# Fitting a minibinder to a Streptomyces DUF1579 protein

How do you cover a surface that is oily in one place and charged in the next? Nonpolar side chains gain from being buried, but polar groups give up their water at a cost unless a partner is waiting. That is the problem posed by this site on a DUF1579 domain-containing protein from Streptomyces. All the structures and binding effects here come from computation, and none has been measured.

The target sequence is: MSSPHDFDFFHGDWEVRHRRRTAFLAPDSDWVEFPGTSRCRPLFDGAANIDEVDMPLLSAKGATLRLFDPATERWSLNWASSVSGTLFPPVFGRFEGGRGEFHGDDTYDGEDVRVRFVWSDVSAASARWEQAFSVNGGDTWLTNWIMQFTRPSGTTAG

Our 66-residue binder starts as: DEYEEVEGKVTVTPAPDEKGDPNDPAYLTMTFTDSDGDEQTLTMEAFAGIKKLDSEKTVRFRYRKR

Predicted complex (target, then binder):
């Protein structure tokens, strides 16, 4: 069941291990791993939140505004990179059984893609996020970016 | 298929997409010395709109050495 509290686990500070494919549409491309950090804070008494994640290898930051829609009981995830200064098309979805799955549409390198975000392995101390693209309408998916979140040393989730 | 860590200064050159479309991914090319003393070049897709600048930066990353 989705609720405005679905992202409460994510509030606060995180160390991030990024794993990112060198080519997002290439199944045989290699992965690069690099560290980052994230900070998420609640808005709207918890019915929204915003985080900023850094990607030092890419000289970039990302920001995601997450909004709970009480009419549909689903979230929209609306994000931008510091490089472009424009919002990516949003993804929409919900949590079920401790796993959040969100879908949207975009273009990438001239291709129409379905976009999937998955939040999984969620706890007070850690969480996993991943992005996958599909070039065939969701028939097959290629995971191309993973963030592993852990709390900073000496900090517990509040 | 062993991961190798790089920590230190690398030469980083953003490259425009070859198609010239501003909504396509840009590329980030890193040149560095690996653990065997060989010069490596690693290119990865980056966000559209990245500036074309030659730079050196101190970075930490892991990659799979082939």
């Amino acid at each position: 069941m989705s609720s405005p509290h679905d992202f409460d686990f994510f509030h606060g500070d995180w160390e991030v291990r990024h794993r990112r494919r060198t080519a997002f549409l290439a199944p045989d491309s290699d992965w690069v791993e690099f560290p980052g950090t994230s900070r998420c804070r609640p808005l709207f008494d918890g019915a929204a939140n915003i985080d900023e994640v850094d990607m030092p290898l890419l000289s970039a930051k990302g920001a995601t505004l997450r909004l709970f829609d009480p009419a549909t009981e689903r979230w929209s995830l609306n994000w931008a990179s510091s490089v472009s200064g424009t919002l990516f098309p949003p993804v929409f979805g919900r949590f079920e059984g401790g796993r959040g799955e969100f879908h949207g549409d975009d273009t990438y390198d001239g291709e129409d893609v379905r976009v999937r975000f998955v939040w999984s392995d969620v706890s007070a101390a850690s969480a996993r996020w991943e992005q996958a693209f599909s070039v065939n309408g969701g028939d097959t998916w290629l995971t191309n970016w993973i963030m592993q979140f852990t709390r900073p040393s000496g900090t517990t989730a509040g | 298929d062993e991961y190798e860590e790089v920590e230190g200064k690398v030469t980083v050159t953003p490259a425009p997409d070859e198609k010239g479309d501003p909504n396509d991914p840009a590329y980030l090319t890193m040149t560095f010395t690996d653990s065997d003393g060989d010069e490596q070049t690693l290119t990865m897709e980056a966000f559209a709109g990245i500036k074309k600048l030659d730079s050196e930066k101190t970075v930490r990353f892991r990659y799979r050495k082939r």

At the outset, binder F47 lies in a largely hydrophobic patch, while binder L28, M30, V59 and F61 gather around target L57 and L58. The binder's third and fourth strands make backbone hydrogen bonds to the target, and one binder loop approaches the acidic target D109. Each trial alters the binder and is compared with the incumbent, the best design so far.

## G49N

Does G49N make the association less stable? No, predicted stability is about the same.

This loop glycine only grazes target V83. Asparagine rests against that valine and hydrogen-bonds to its backbone. Why no gain? Perhaps the bond merely replaces one to water. We keep glycine.

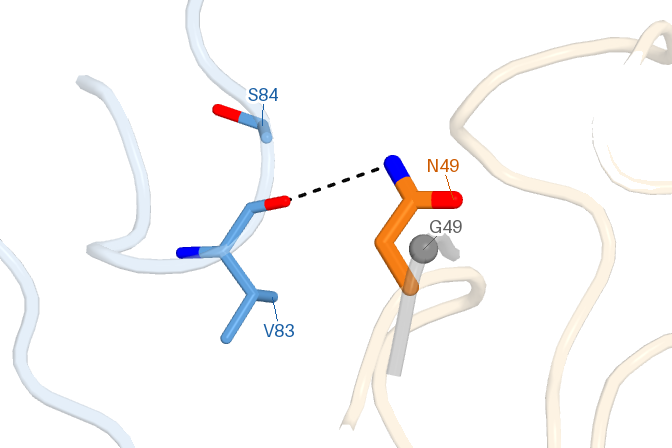
G49N beside target V83 and S84, with the old side chain gray, the new one orange and target residues blue, as in all the close-ups. The close-ups each come from a single predicted structure, whose polar contacts are dashed; the description keeps to bonds found in a majority of the models.

## D24S

Is D24S a good idea or a bad one? A good one: predicted affinity rises.

The loop aspartate sits near target D109, putting like charges together. Neutral serine makes only faint contact there, and binder D21 gains a hydrogen bond to the backbone of target G110. Relieving the repulsion plausibly lets the loop settle. D24S enters the incumbent.

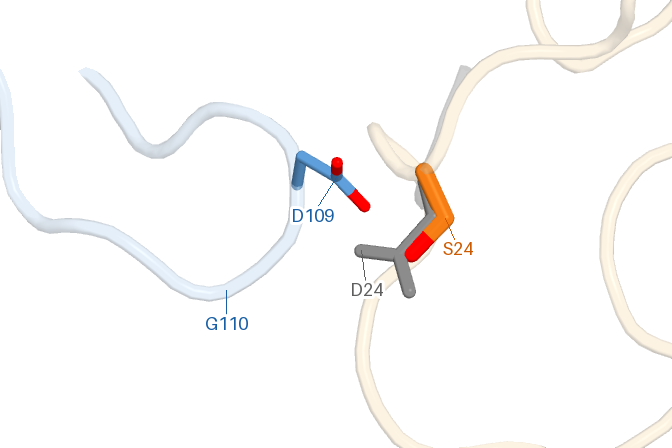
D24S with target D109 and G110.

## L42H/L53I/Y63W

Does L42H/L53I/Y63W compromise binding relative to the incumbent? Yes, and the predicted loss is large.

On the third strand, L42 brushes target T22 and V32, whereas histidine finds no lasting partner. Loop position 53 touches target S59 either way, and the fourth-strand tryptophan now lies against target V32. Elsewhere, binder V59 leaves target L57, and binder R64 loses its salt bridge to target D30. The strands may sit differently, but we cannot single out a cause. We keep none of these changes.

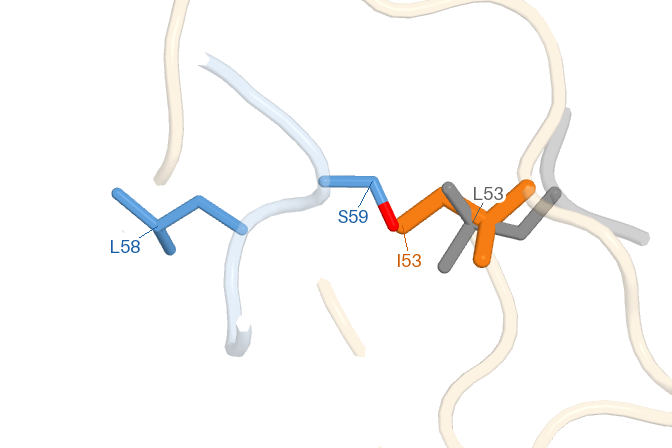
L53I with target L58 and S59.

## K57R

Does K57R destabilize the complex? No, its computed stability hardly moves.

This fourth-strand lysine hydrogen-bonds to target S59. Arginine does too, and its broad guanidinium group can reach further partners: it also bonds to the backbone of target P56 and L57. Either long, basic side chain seems adequate, and lysine stays.

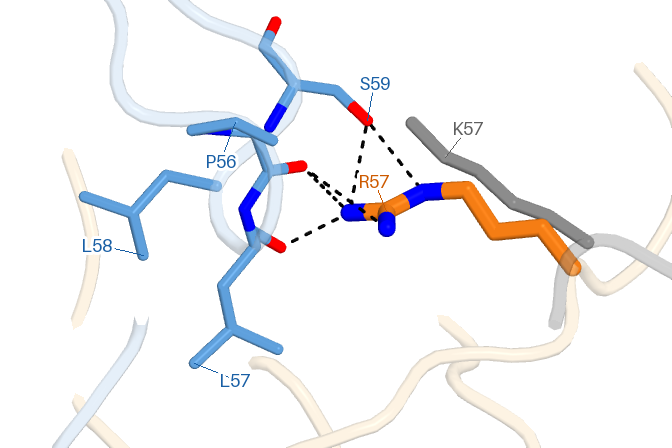
K57R with target P56, L57, L58 and S59.

## N23W/L53F/R62K

What about N23W/L53F/R62K: good or bad for binding? Bad, with a steep drop in predicted affinity.

Loop residue N23 hydrogen-bonds to target D106 and T107. Tryptophan exchanges those bonds for packing against target F88 and T107, and binder D21 loses its bond to target G110. Phenylalanine at 53 still meets target S59. On the fourth strand, lysine keeps R62's backbone pairing with target E33 but loses the salt bridge. Crowding in the loop or the lost charge pair could be responsible. The incumbent stands.

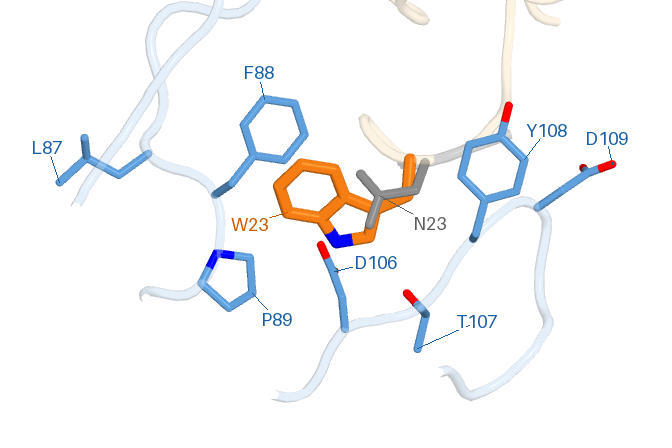
N23W with target F88 and the D106–D109 stretch.

## S24Y/E45W/F61K

Does S24Y/E45W/F61K set binding back? Yes, severely in the prediction, which offers no reliable bound arrangement.

We can therefore reason only from the old contacts. Third-strand E45 pairs its backbone with target T22, lies against target A23 and Y108, and hydrogen-bonds to Y108 and the backbone of target F24. Tryptophan is much bulkier and cannot accept hydrogen bonds as a carboxylate does. Lysine puts a charge where fourth-strand F61 covers target V32 and L57, and tyrosine enlarges the small S24 beside target D109. Any of these could hurt, and all are discarded.

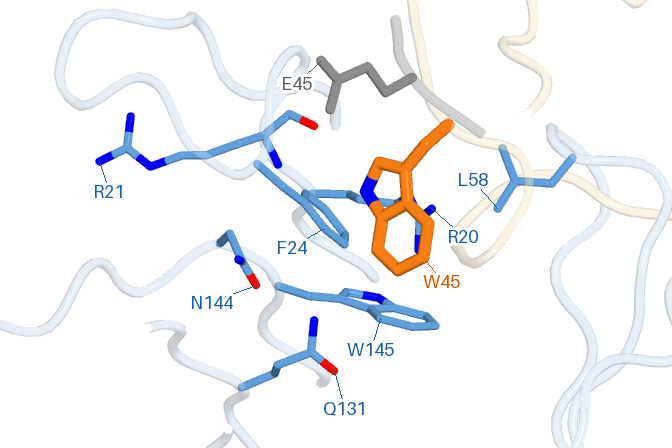
E45W, laid onto the earlier design's pose, near target R20, R21, F24 and W145.

## L28P/E45Q/A46V

Does L28P/E45Q/A46V make the association less stable? Yes, it is predicted to be far less stable, and no placement of the binder is trustworthy.

Glutamine looks gentle, and would even remove E45's charge from the vicinity of target D109. But it also turns one accepting oxygen into a donor group. Meanwhile, proline replaces L28, which touches target L58, and could disrupt the second strand. Valine adds bulk where third-strand A46 skims target R20 and L58. We cannot separate these effects, and the incumbent remains.

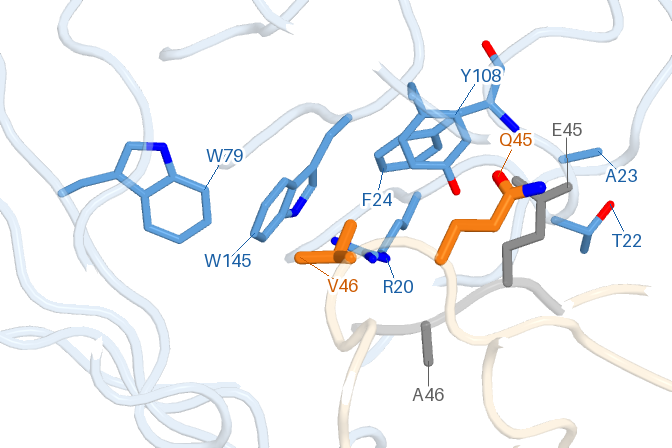
E45Q and A46V, laid onto the earlier design's pose, near target R20, T22, F24 and Y108.

## S24T/P25Y/E45L

Is S24T/P25Y/E45L a good move? No, modelled binding falls sharply, again without a dependable docking geometry.

Leucine cannot supply E45's side-chain hydrogen bonds. Tyrosine replaces the rigid loop residue P25, which rests on target Y108 and D109, and threonine adds a branch next door. Notice that these last three trials all replace E45. That makes it a suspect, though it never changes alone. We carry nothing forward.

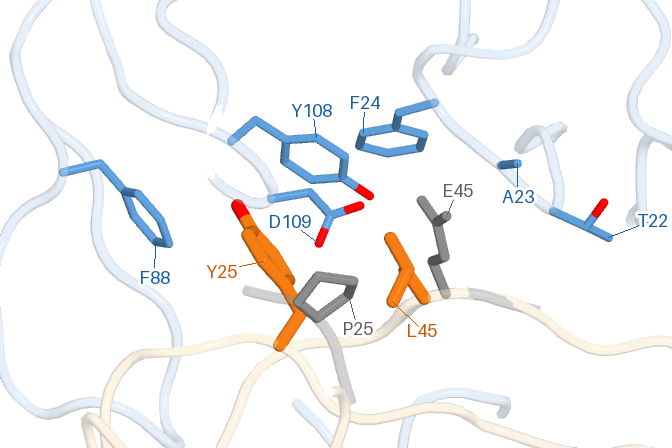
E45L and P25Y with target T22, F24, Y108 and D109.

## L42A

Does L42A compromise binding? Yes, the computed penalty is large.

Leucine has only glancing contact with target T22 and V32, and alanine has nothing persistent. So little direct contact hardly explains the result. Look farther away: binder M30 leaves target L57 and binder R64 loses its salt bridge to target D30, although new contacts appear, including binder Y3 with target W31. L42 may support the binder's own shape, which would also fit the earlier histidine variant. Leucine stays.

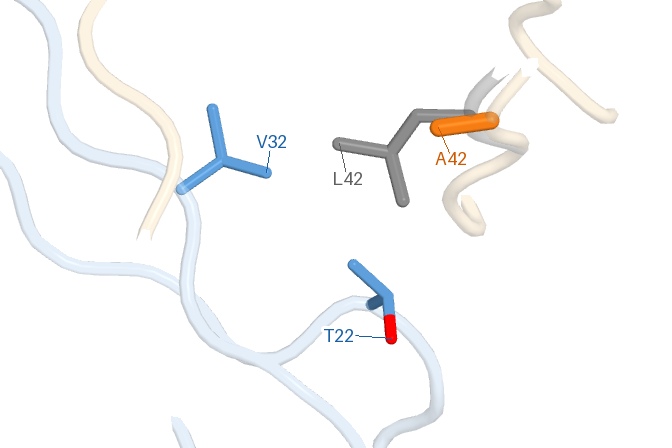
L42A with target T22 and V32.

## N23Y/Y27K/L28M

Does N23Y/Y27K/L28M loosen the association? No, predicted stability is roughly unchanged.

Tyrosine gives up N23's hydrogen bonds and only brushes target D109. On the second strand, lysine loses Y27's faint contact with that aspartate, while methionine at 28 reaches target L57 as well as L58. Either N23's bonds matter little or other contacts compensate, so their loss is a doubtful explanation for the tryptophan trial. The incumbent is retained.

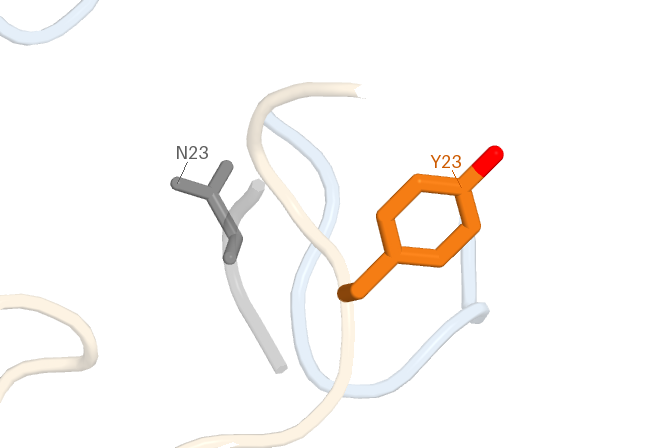
N23Y, with the old binder laid onto the new pose and no target residue close enough to draw.

## L42A/R62Y/R64Y

Good idea or bad, L42A/R62Y/R64Y? Bad: binding is predicted to weaken.

Alanine again makes no lasting contact. The fourth-strand arginines form salt bridges, R62 with target E33 and R64 with target D30, and neutral tyrosines can make neither. Y62 keeps the backbone pairing and lies against E33, while Y64 grazes target W31. Yet the decline is milder than with L42A alone, so we cannot assume the tyrosines do harm. None of the changes is kept.

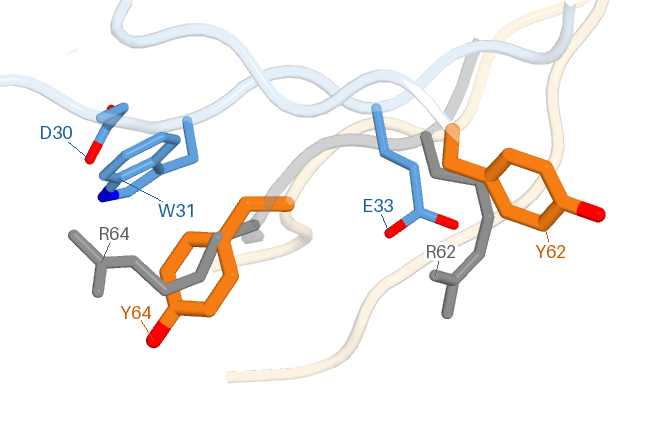
R62Y and R64Y with target D30, W31 and E33.

## F47L/A48P/I50T

Does F47L/A48P/I50T compromise binding relative to the incumbent? No, the prediction is an improvement.

At the end of the third strand, F47 contacts target M55, L58, A60, W79, S81, V83, F88 and W145. Leucine retains just M55, L58, V83 and W145. In the following loop, proline lightly touches target S81, V83 and S84, where alanine had no regular partner. Threonine at 50 trades isoleucine's packing on target V83 for slight contact with V83 and L58.

Binder L28 also gains target L57, and the E45 backbone bonds to target R20. A smaller hydrophobe and a stiffer loop may seat the binder better, but the credit belongs to the set. All three changes join the incumbent.

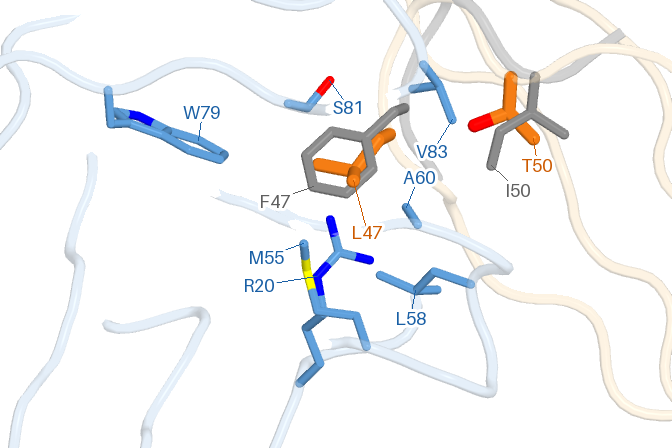
F47L and I50T with target M55, L58, W79 and V83.

## L47E/P48T/R62M

Does L47E/P48T/R62M make the complex less stable? Yes, much less, according to the prediction.

Glutamate hydrogen-bonds to target S81 and S84 and touches V83 and F88, but abandons leucine's contacts with target M55, L58 and W145. A carboxylate in such oily surroundings probably pays heavily for shedding water. Threonine loses P48's light contacts, and methionine loses R62's salt bridge to target E33 while preserving the backbone pairing. Binder L28 and F61 also leave target L57. We keep the incumbent.

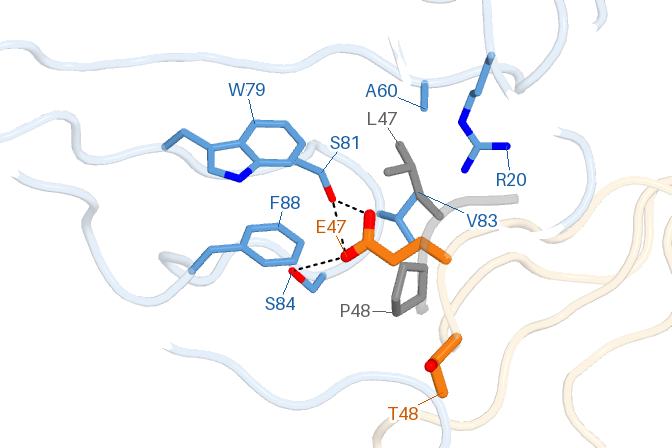
L47E and P48T with target S81, V83, S84 and F88.

## P25E/E45P/L47Y

Is P25E/E45P/L47Y good or bad for binding? Bad, and the expected drop is large.

Glutamate at 25 still lies against target Y108 and D109, but brings a negative charge back to this loop. Proline at 45 has neither a backbone NH nor a carboxylate, and the hydrogen bonds to target T22, F24 and Y108 disappear. Tyrosine at 47 bonds to target R20 and spreads across the hydrophobic patch, reaching target W79 and F88. Its broad contact apparently cannot offset the losses, if it helps at all. These changes are dropped.

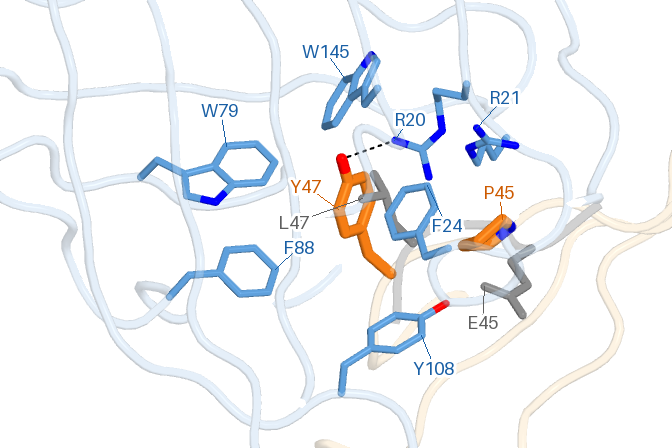
L47Y and E45P with target R20, F24, W79, Y108 and W145.

## Y3F/M44Y/R60H

Does Y3F/M44Y/R60H compromise binding? Yes, by a wide margin in the model.

Third-strand M44 lies against target R20, T22 and V32. The stiffer tyrosine keeps T22 but turns to target L57 and L58, while binder L28 and M30 lose L57, suggesting that the ring displaces them. On the first strand, phenylalanine keeps Y3's contact with target E33 but loses W31. Fourth-strand position 60 has only marginal contact with target F34 either way. The cause is not isolated, and the incumbent holds.

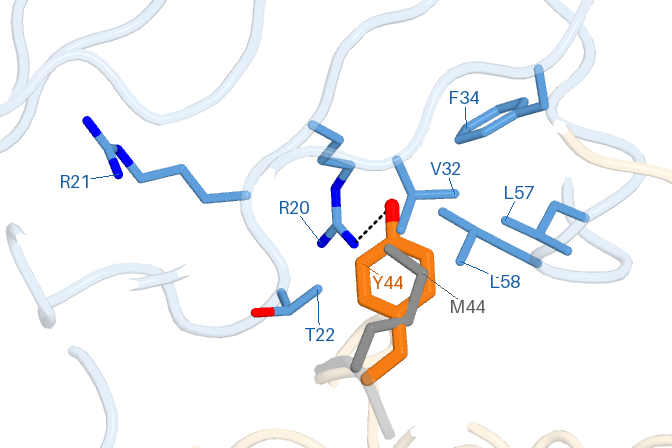
M44Y with target R20, T22, V32, L57 and L58.

## D21S

Does D21S make the association less stable? No, computed stability is about the same.

The loop aspartate touches target G110 and hydrogen-bonds to target T107 and the backbone of D109 and G110. Serine keeps no regular contact. Those bonds may only just repay the cost of bringing an acid to an acidic loop. Aspartate stays.

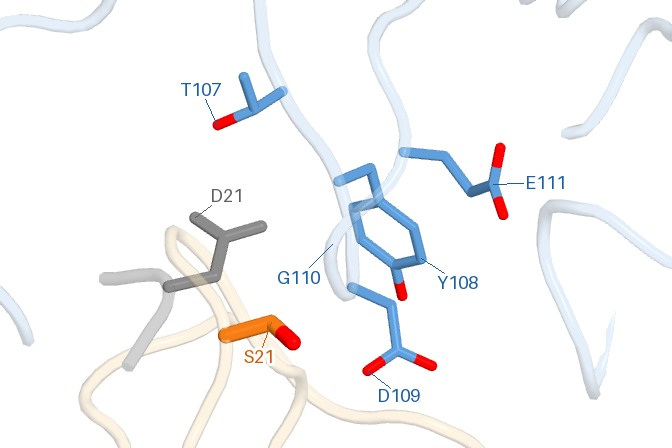
D21S with the target stretch from T107 to E111.

## What the target asks of a binder

The best design overall carries D24S/F47L/A48P/I50T. Its predicted binding is far better than the starting design's, and its interface is modelled with confidence.

Its sequence is: DEYEEVEGKVTVTPAPDEKGDPNSPAYLTMTFTDSDGDEQTLTMEALPGTKKLDSEKTVRFRYRKR

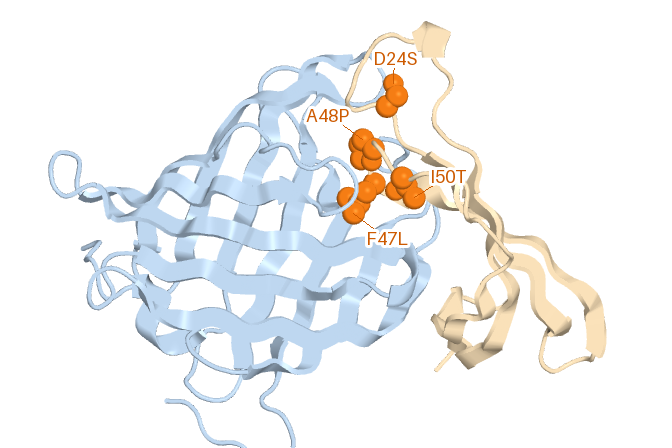
The final complex, with the target pale blue, the binder pale orange and side chains that differ from the start shown as orange spheres.

The predictions favor a binder whose backbone pairs with target T22 at position 45 and with target E33 at position 62. Between these pairings, nonpolar binder L28, M30, V59 and F61 cover target L57 and its neighbors, and flexible M44 lies against target R20, T22 and V32. At 47, they favor leucine facing target M55, L58, V83 and W145, accompanied by P48 and T50.

Among polar residues, they favor a small, neutral serine at 24, near target D109. Glutamate at 45, bonded to target F24 and Y108, and arginine at 62, paired with target E33, are the cautious choices, though neither is tested alone. Position 57 accepts lysine or arginine, and the hydrogen bonds offered at 21 and 49 make little predicted difference.

What should we avoid? The single changes argue against an acid at 24 and against trimming L42 to alanine, however peripheral it looks. The combined changes warn, less firmly, against charge at 47 or 61, proline within the contacting strands and a bulky ring at 44.